# Nanobody design against a Streptomyces GNAT acetyltransferase

An arginine on a β-strand is the landmark of this site on a GNAT family acetyltransferase from Streptomyces. All three binding loops (CDRs) of the starting 125-residue nanobody meet at this residue. The structures and effects on binding described here are a model's predictions, and none has been measured.

Target sequence, possibly one domain of the protein: MVTEYGPARCPELGAIGMVLVAERHARRGIGRRLMRHVVTEMGPTPLTLHATPYGLPLYEELGFKVTGRAEMVRGHFTVGGPDPAVSTRPATAEDLTAILRLDEEVFGTDRTHILTRLPAFADQLRVAEENDRIIGYAAAWPNMDNHVVGPLIARDTQTAKALIASLAAHTDRPLRTDIDVRHEELLAWVKERGLKSVAFNAVMTYGISELPGDWTRRYAPLTVAAG

Starting nanobody: EVQLVESGGGLVEAGGSLRLSCVASGLTIRFFDLAWFRQVPGQEREFVSHITYNGRSTYYADSVKGRFTISRDNAKNAMYLQMNELKPDDTAVYYCAALLGSGAEIPDPDEANFWGQGTQVTVSS

In silico complex, binder last:
């Protein structure tokens, strides 16, 4: 499955997912053929994926390069210590334009066609505000027995913490999220609040030297399959 | 193509020192944990040392603790192993490895995503 971003006539980025779910330990040849087909079908469109340790050598052979690392953390979030002084609230329909604009600025390409679906499958969509401006947003959506936090877009780490704490306060489920490891402070903070490391994945790209946009404000993907 | 290339091995007298280097190409090491393993012919690869991707934690096998120091230099795309107070029991082929890891302090060799070709260290008595 490939999720395309940017103008509909001229996709700027493709995110590859779900192919890894169909792979079995002894069936790497099928995965190689599928991936070669996807790369061919996408032509000049740059691609990205999250690689497990198992899949990483295959994607490297196909010309993908490691440009990042994500740490999956999971657990029951516990409230503790001083909260960041950042105001958060549920998003309203009036916030959508501002959310989409912020997301494009941070992600580096237009994700409108997937982000407008968030209200249909997310249990929560929350914004962080400062001086009547949206400085971050995050969603929580059900997956198995977890609530997955994604996307998490925030001006800074204090805003990211406020959004996670706000989402956690409105669910009894364990949280799960995939955090770019360069966000060391956020990772340490969520671990202090009960989340535990469960996996590491490589962020890989093909046809582009790194993901577009501003990684310093991109804390967690919508999903590892969608970016 | 990813390559990890070890250097700095050789013959050294007991009590001496060596500095091993591992230089990566086709891969930026800043997103990987790095480790040294060693192998004596006929035996399994043995863990020596591990440094996390961010360089904040280092781990050592008990047999080398206090004598060996692992370090990394992301700007040079390289990892190092300073080996002091070498003993004949340190004689082995030394391999560098890059891995995403599981969060374990002592990675299993099966967790390595990329391996170097090895460099021989021989310690004479």
């Amino acid at each position: 499955m490939v999720t395309e971003y940017g103008p509909a006539r001229c996709p700027e980025l493709g995110a590859i997912g779900m192919v890894l779910v169909a792979e079995r330990h002894a069936r790497r040849g099928i995965g190689r053929r599928l991936m070669r087909h996807v790369v061919t079908e996408m032509g000049p469109t740059p691609l990205t994926l999250h690689a497990t340790p198992y899949g990483l050598p295959l994607y490297e052979e196909l010309g993908f390069k490691v440009t990042g690392r994500a740490e999956m953390v999971r657990g029951h979030f516990t409230v503790g210590g001083p909260d960041p002084a950042v105001s958060t609230r549920p998003a309203t329909a009036e916030d959508l334009t501002a959310i989409l604009r912020l997301d494009e600025e941070v992600f580096g390409t237009d994700r409108t066609h997937i982000l407008t679906r968030l209200p249909a499958f997310a249990d929560q969509l929350r914004v962080a505000e400062e001086n009547d401006r949206i400085i971050g947003y995050a969603a929580a959506w059900p997956n198995m027995d977890n609530h997955v936090v994604g996307p998490l877009i925030a001006r800074d780490t204090q805003t990211a913490k406020a959004l996670i704490a706000s989402l956690a306060a409105h669910t009894d489920r364990p949280l799960r999220t995939d955090i770019d490891v360069r966000h060391e402070e956020l990772l340490a903070w969520v671990k202090e609040r009960g989340l535990k490391s469960v996996a590491f994945n490589a962020v890989m790209t093909y046809g582009i030297s790194e993901l577009p946009g501003d990684w310093t404000r991109r804390y967690a993907p919508l999903t590892v399959a969608a970016g | 193509e990813v390559q990890l290339v070890e250097s700095g091995g050789g013959l050294v007298e007991a009590g001496g020192s060596l500095r091993l280097s591992c230089v990566a190409s086709g891969l930026t090491i800043r997103f990987f944990d790095l480790a040294w393993f060693r192998q004596v012919p006929g035996q399994e690869r043995e863990f020596v040392s591990h440094i996390t991707y961010n360089g904040r934690s280092t781990y050592y096998a008990d047999s080398v603790k206090g004598r060996f120091t692992i370090s990394r230099d992301n700007a040079k795309n390289a990892m190092y192993l300073q080996m002091n107070e070498l003993k004949p029991d340190d004689t082995a082929v030394y391999y560098c490895a890059a891995l995403l890891g599981s969060g374990a302090e002592i990675p299993d060799p099966d967790e390595a995503n990329f391996w170097g070709q090895g460099t021989q260290v021989t310690v004479s008595s």

Numbering runs sequentially along each chain and follows no antibody scheme. The arginine is target R69, at the end of the stretch V66 to R69. Nearby are a helix bearing P53, L56, P57 and E60, a strand running from S197 to A202, and a patch formed by V181, R182 and E184.

Each design applies replacements to the baseline, the best binder so far. Replacements always refer to binder positions.

## D33L and S102Y

Together, D33L and S102Y are predicted to render the binder far less potent. In the baseline, D33 in CDR1 forms a salt bridge with target R69, while S102 in CDR3 only grazes target F200. The variant cannot be placed on the target with confidence. Leucine has no charge to offer the arginine, and tyrosine may be too bulky for its position, so either could be responsible. The starting design remains the baseline.

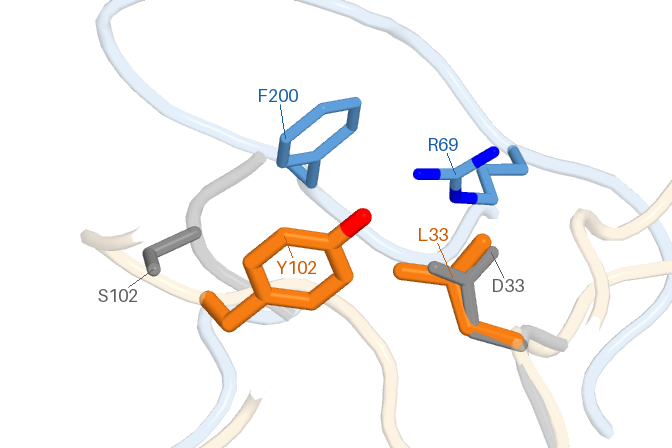
D33L and S102Y near target R69 and F200, with old side chains in gray, new ones in orange and target residues in blue. Only one of the repeated predictions is pictured each time, with dashes for its possible hydrogen bonds; a bond that most other predictions lack is treated as absent in the text.

## R30E and N113A

R30E with N113A leaves predicted binding about unchanged. R30 in CDR1 sits close to target R182, pairing like charges. Glutamate removes that pairing but finds no lasting contact of its own. In CDR3, N113 hydrogen-bonds to the backbone of target P53, whereas alanine rests against target L56. Binder F114 also gains target P57, and binder F31 loses target R182. These gains and losses may simply cancel, and neither replacement is kept.

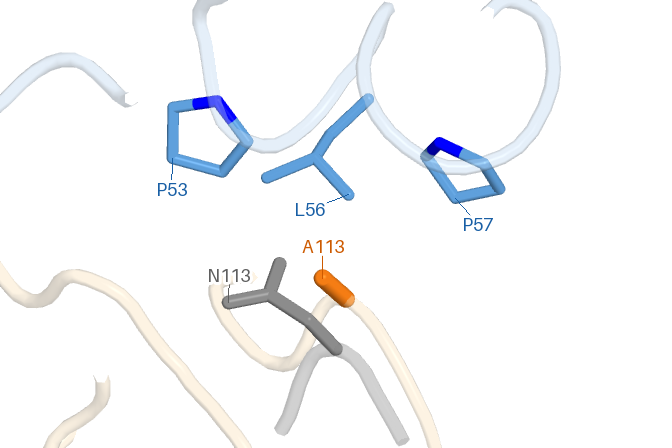
N113A beside target P53, L56 and P57.

## F31N

The F31N variant's modelled grip is far looser than before. F31 in CDR1 lies along target V66, T67, G68 and R69 and reaches R182. Asparagine keeps the hydrogen bond to R69, which involves the backbone, but packs only against V66 and G68. The likely cost is the broad nonpolar face of the ring, which a small amide cannot supply. F31 stays.

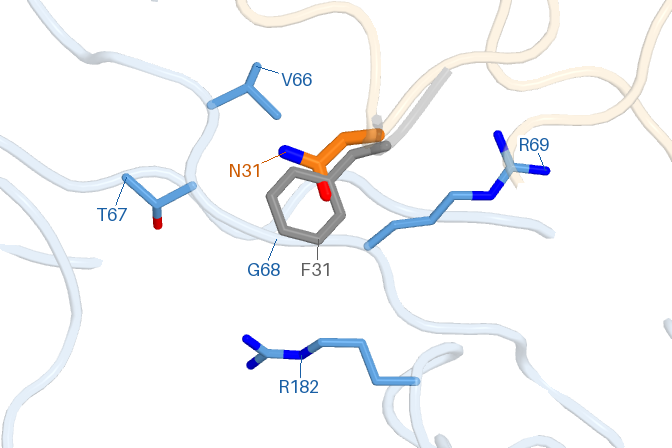
F31N with target V66 to R69 and R182.

## Y53P and G101D

The Y53P and G101D variant behaves in the prediction as a severely compromised binder. Y53 in CDR2 packs against target R69 and V181, and G101 in CDR3 brushes target F200. No reliable binding geometry emerges for the variant. Proline removes the aromatic ring and constrains the backbone, while aspartate puts a charge where there was no side chain. Their effects cannot be separated, and both are dropped.

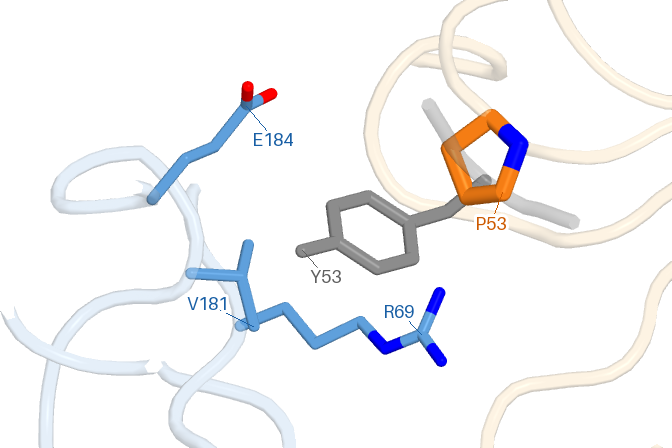
Y53P near target R69, V181 and E184.

## R30Q and N113I

R30Q and N113I render the binder more potent in the model. Neutral Q30 only skims target R182 and ends the like-charge pairing. I113 trades the hydrogen bond of asparagine for packing against target P53, L56 and P57, although binder F114 loses its contact with target E60.

Two prolines and a leucine make a nonpolar surface that should suit isoleucine. Since removing R30 alongside the smaller A113 brings no net gain, this fuller coverage is a plausible explanation, but position 30 also differs between the two designs. Both replacements enter the baseline.

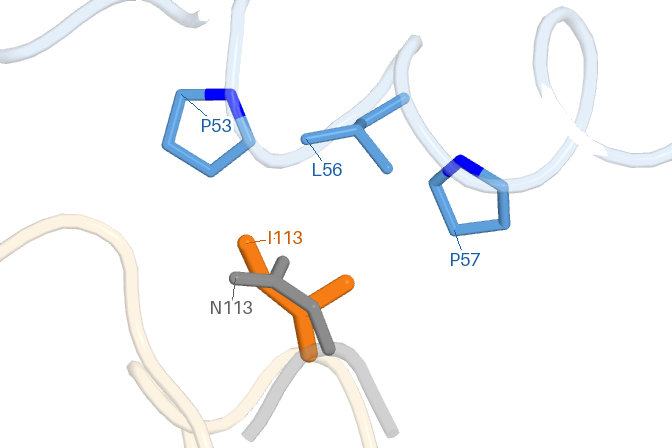
N113I with target P53, L56 and P57.

## F31L

F31L weakens predicted binding. Leucine retains packing against target V66, T67 and G68 and the backbone hydrogen bond with R69, but it no longer packs against R69 as phenylalanine does. Binder Y53 also loses a hydrogen bond that it makes to the backbone of target V181 in the current baseline. Taken with F31N, this suggests that position 31 needs the reach and flat shape of a ring as well as nonpolar character. The baseline keeps F31.

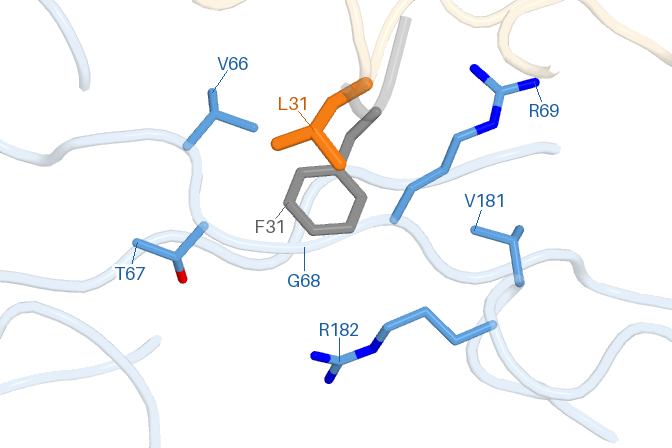
F31L with target V66 to R69, V181 and R182.

## Y53D and L100E

With Y53D and L100E, the computed grip is much looser than before. Baseline Y53 contacts target R69 and V181. L100 in CDR3 packs against target P53, F200, N201 and A202 and makes a backbone hydrogen bond with R69. The variant's position on the target is uncertain, so its contacts cannot be read. Acids might seem attractive near an arginine, but these replace two packing side chains with groups that are costly to take out of water. Neither is adopted.

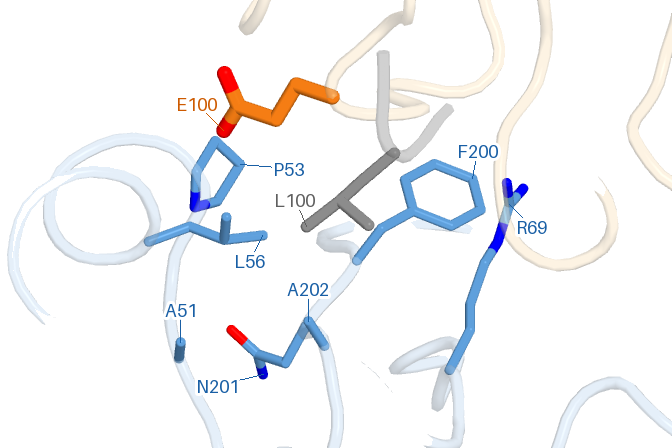
L100E, with the variant superimposed on the baseline pose, near target P53, R69 and F200 to A202.

## G103L

Variant G103L is predicted to behave as an improved binder. Glycine at this CDR3 position makes only glancing contact with target F200. Leucine reaches S197, V198 and F200, extending the interface along that strand. As this is the only replacement, the gain belongs to it, probably because it covers nonpolar surface that glycine leaves open. L103 joins Q30 and I113 in the baseline.

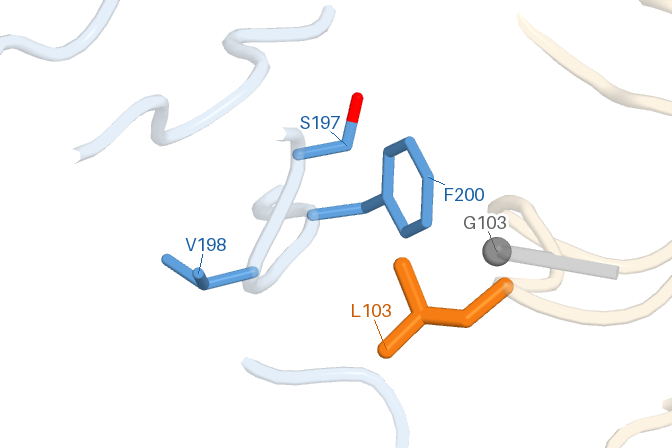
G103L beside target S197, V198 and F200.

## G101A

G101A is expected to render the binder much less potent. G101 lies just within reach of target R69 and F200. Alanine packs against F200, but other contacts disappear: binder F32 with target L56, binder L103 with target V198, and a hydrogen bond from binder N54 to target E184. Such scattered losses from one methyl group suggest that the loop needs either the small size of glycine or its backbone freedom. G101 is retained.

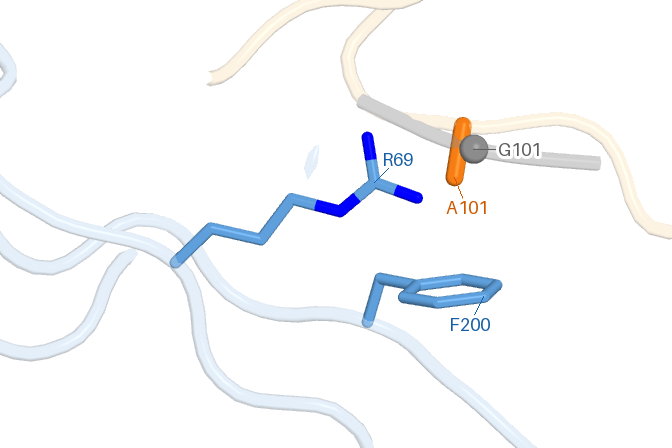
G101A near target R69 and F200.

## F31P and F32L

F31P with F32L sharply weakens computed binding. In the baseline, F31 covers target V66 to R69 and R182, while F32 bridges target L56 and V66. The model finds no dependable arrangement for the variant complex. Removing both aromatic rings probably strips CDR1 of much of its packing surface, and proline may also distort the loop. The baseline is unchanged.

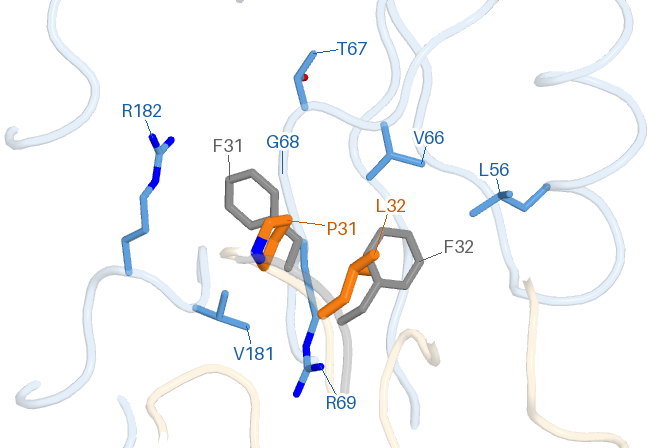
F31P and F32L with target L56, V66 to R69, V181 and R182.

## F32W and L103G

The predicted grip of the F32W and L103G variant is far looser than before. W32 touches the same target residues as F32, L56 and V66, so the larger ring gains no new partner. G103 gives up the packing against target S197, V198 and F200. Elsewhere, binder F114 regains target E60 and binder N54 stops packing against target E184. Undoing G103L probably explains part of the drop, and tryptophan may add to it, but F32W is not tested alone. Both are discarded.

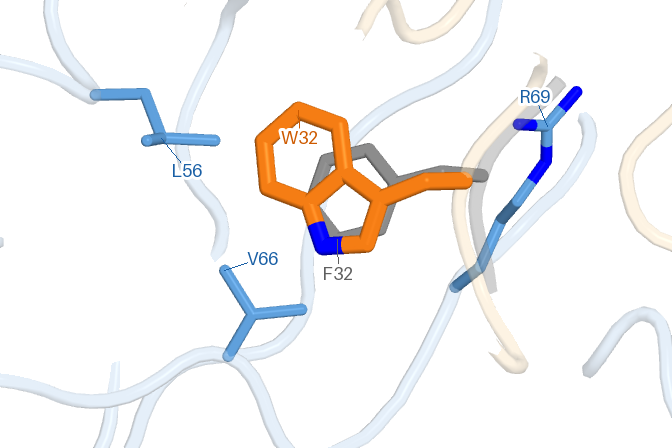
F32W near target L56, V66 and R69.

## F32S and D33G

Variant F32S with D33G is modelled as a badly compromised binder. It gives up the ring that spans target L56 and V66 together with the carboxylate that pairs with target R69, and no trustworthy placement results. Both designs lacking D33 fare this way, which fits an important salt bridge, although each carries a second replacement. F32 and D33 stay.

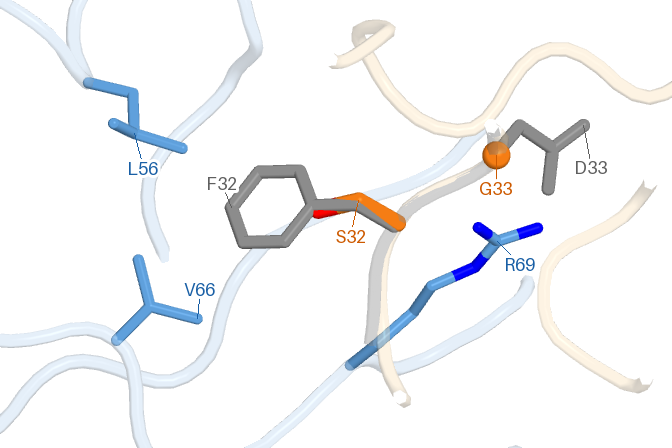
F32S and D33G, with the variant superimposed on the baseline pose, near target L56, V66 and R69.

## Y53F

Y53F renders the binder neither more nor less potent, as far as the prediction shows. Phenylalanine keeps the packing against target R69 and V181 and loses the hydrogen bond to the V181 backbone. At target E184, binder R56 gains a packing contact as binder N54 loses one. The hydroxyl therefore appears dispensable when the ring is preserved. With no clear gain, the baseline keeps Y53.

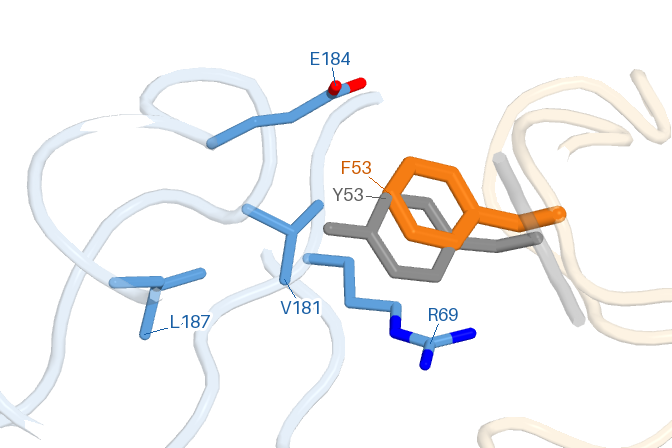
Y53F with target R69, V181, E184 and L187.

## G101W

G101W greatly weakens modelled binding. Where glycine hardly meets the target, tryptophan packs against A51, T52, P53, L56, F200 and A202 and hydrogen-bonds to the backbones of A51 and F200. However, binder F31 loses target V66, binder F32 loses target L56, and binder N54 loses its hydrogen bond to target E184. As with alanine, a side chain here seems to unseat the other loops, and even extensive local contact does not compensate. G101 remains.

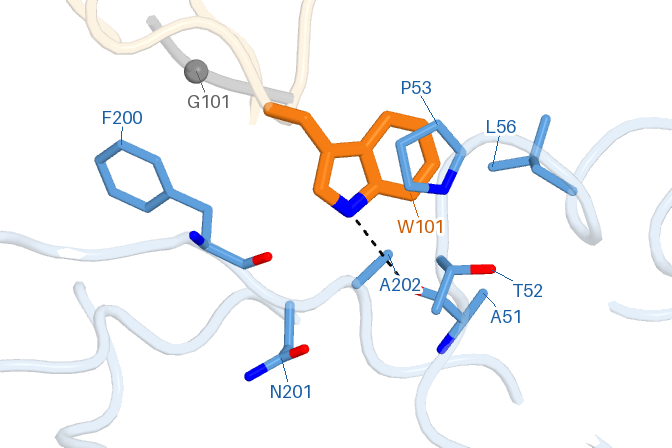
G101W among target A51 to P53, L56 and F200 to A202.

## Y53Q and L100R

Y53Q and L100R give a predicted grip that is much looser than before. The baseline packing of Y53 on target R69 and V181, and of L100 on target P53 and F200 to A202, gives way to a complex too uncertain to interpret. Glutamine lacks the ring, and arginine brings a positive charge close to R69. Neither charge tried at position 100 fares well, though both come with the loss of Y53. This pair is not carried forward.

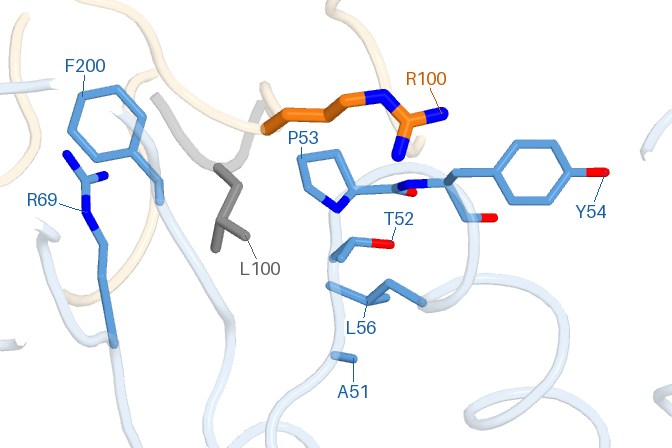
L100R, with the variant superimposed on the baseline pose, near target A51 to Y54, L56, R69 and F200.

## N54V and I113F

The N54V and I113F variant is expected to behave as a heavily compromised binder. Baseline N54 in CDR2 packs against and hydrogen-bonds to target E184, and I113 covers target P53, L56 and P57. The variant has no convincing docked position. Valine cannot make the side-chain hydrogen bond and may disturb the loop, while phenylalanine may be too large against the helix. The cause is unresolved, and both are rejected.

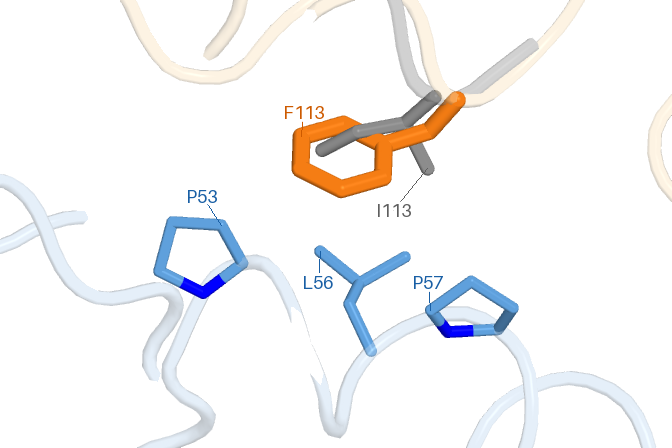
I113F beside target P53, L56 and P57.

## F31W and L99I

F31W with L99I is predicted to render the binder more potent. W31 keeps all the contacts of phenylalanine, including the backbone hydrogen bond with target R69, and adds packing against target V181. Position 99 in CDR3 only grazes R69 with either side chain. Binder N54 loses its hydrogen bond to target E184, so that bond appears not to be essential.

The larger ring is the likelier source of the gain and fits the trend from F31N and F31L, but an effect of I99 on loop shape cannot be excluded. Both replacements are kept.

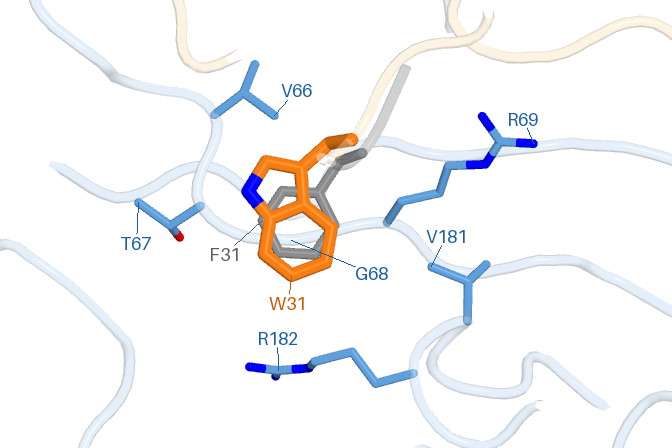
F31W with target V66 to R69, V181 and R182.

## The resulting design

The best design overall carries R30Q, F31W, L99I, G103L and N113I. It is predicted to bind far better than the starting nanobody, and its interface is modelled with confidence.

Final sequence: EVQLVESGGGLVEAGGSLRLSCVASGLTIQWFDLAWFRQVPGQEREFVSHITYNGRSTYYADSVKGRFTISRDNAKNAMYLQMNELKPDDTAVYYCAAILGSLAEIPDPDEAIFWGQGTQVTVSS

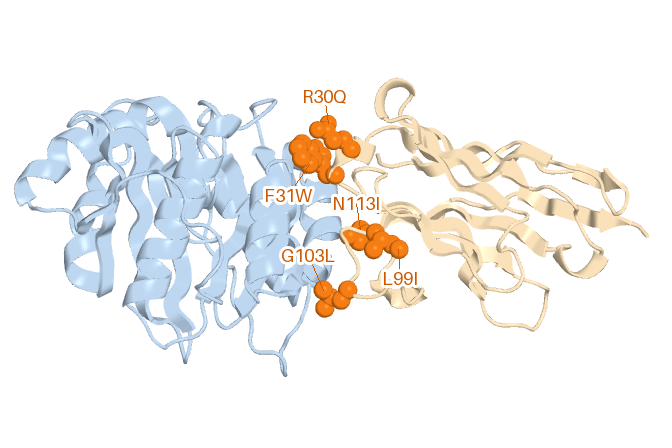
The whole final complex, with the target in pale blue, the binder in pale orange and side chains that differ from the start as orange spheres.

## What the target wants from a binder

The predictions favor surrounding target R69 with packing side chains and a single acidic partner. Binder D33 supplies the salt bridge, positions 31 and 100 make backbone hydrogen bonds with R69, and an aromatic ring at 53, either tyrosine or phenylalanine, lies against R69 and V181. Position 31 does best with a large aromatic spanning target V66 to R69 and reaching V181 and R182.

Around this center, the favored design is mostly nonpolar. F32 bridges target L56 and V66, L100 covers P53 and F200 to A202, L103 lies on S197, V198 and F200, and I113 and F114 cover the P53 to P57 helix. At the edges, binder R56 pairs with target E184, and a neutral residue at 30 avoids a like charge beside target R182.

The clearest things to avoid, by these predictions, are a side chain at position 101 and a smaller, nonaromatic residue at 31. Designs that remove D33, replace F32, lose the ring at 53, put a charge at 100 or combine V54 with F113 also fare poorly, though that evidence comes only from paired replacements. Added bulk is favored where it covers open surface and leaves the existing packing in place.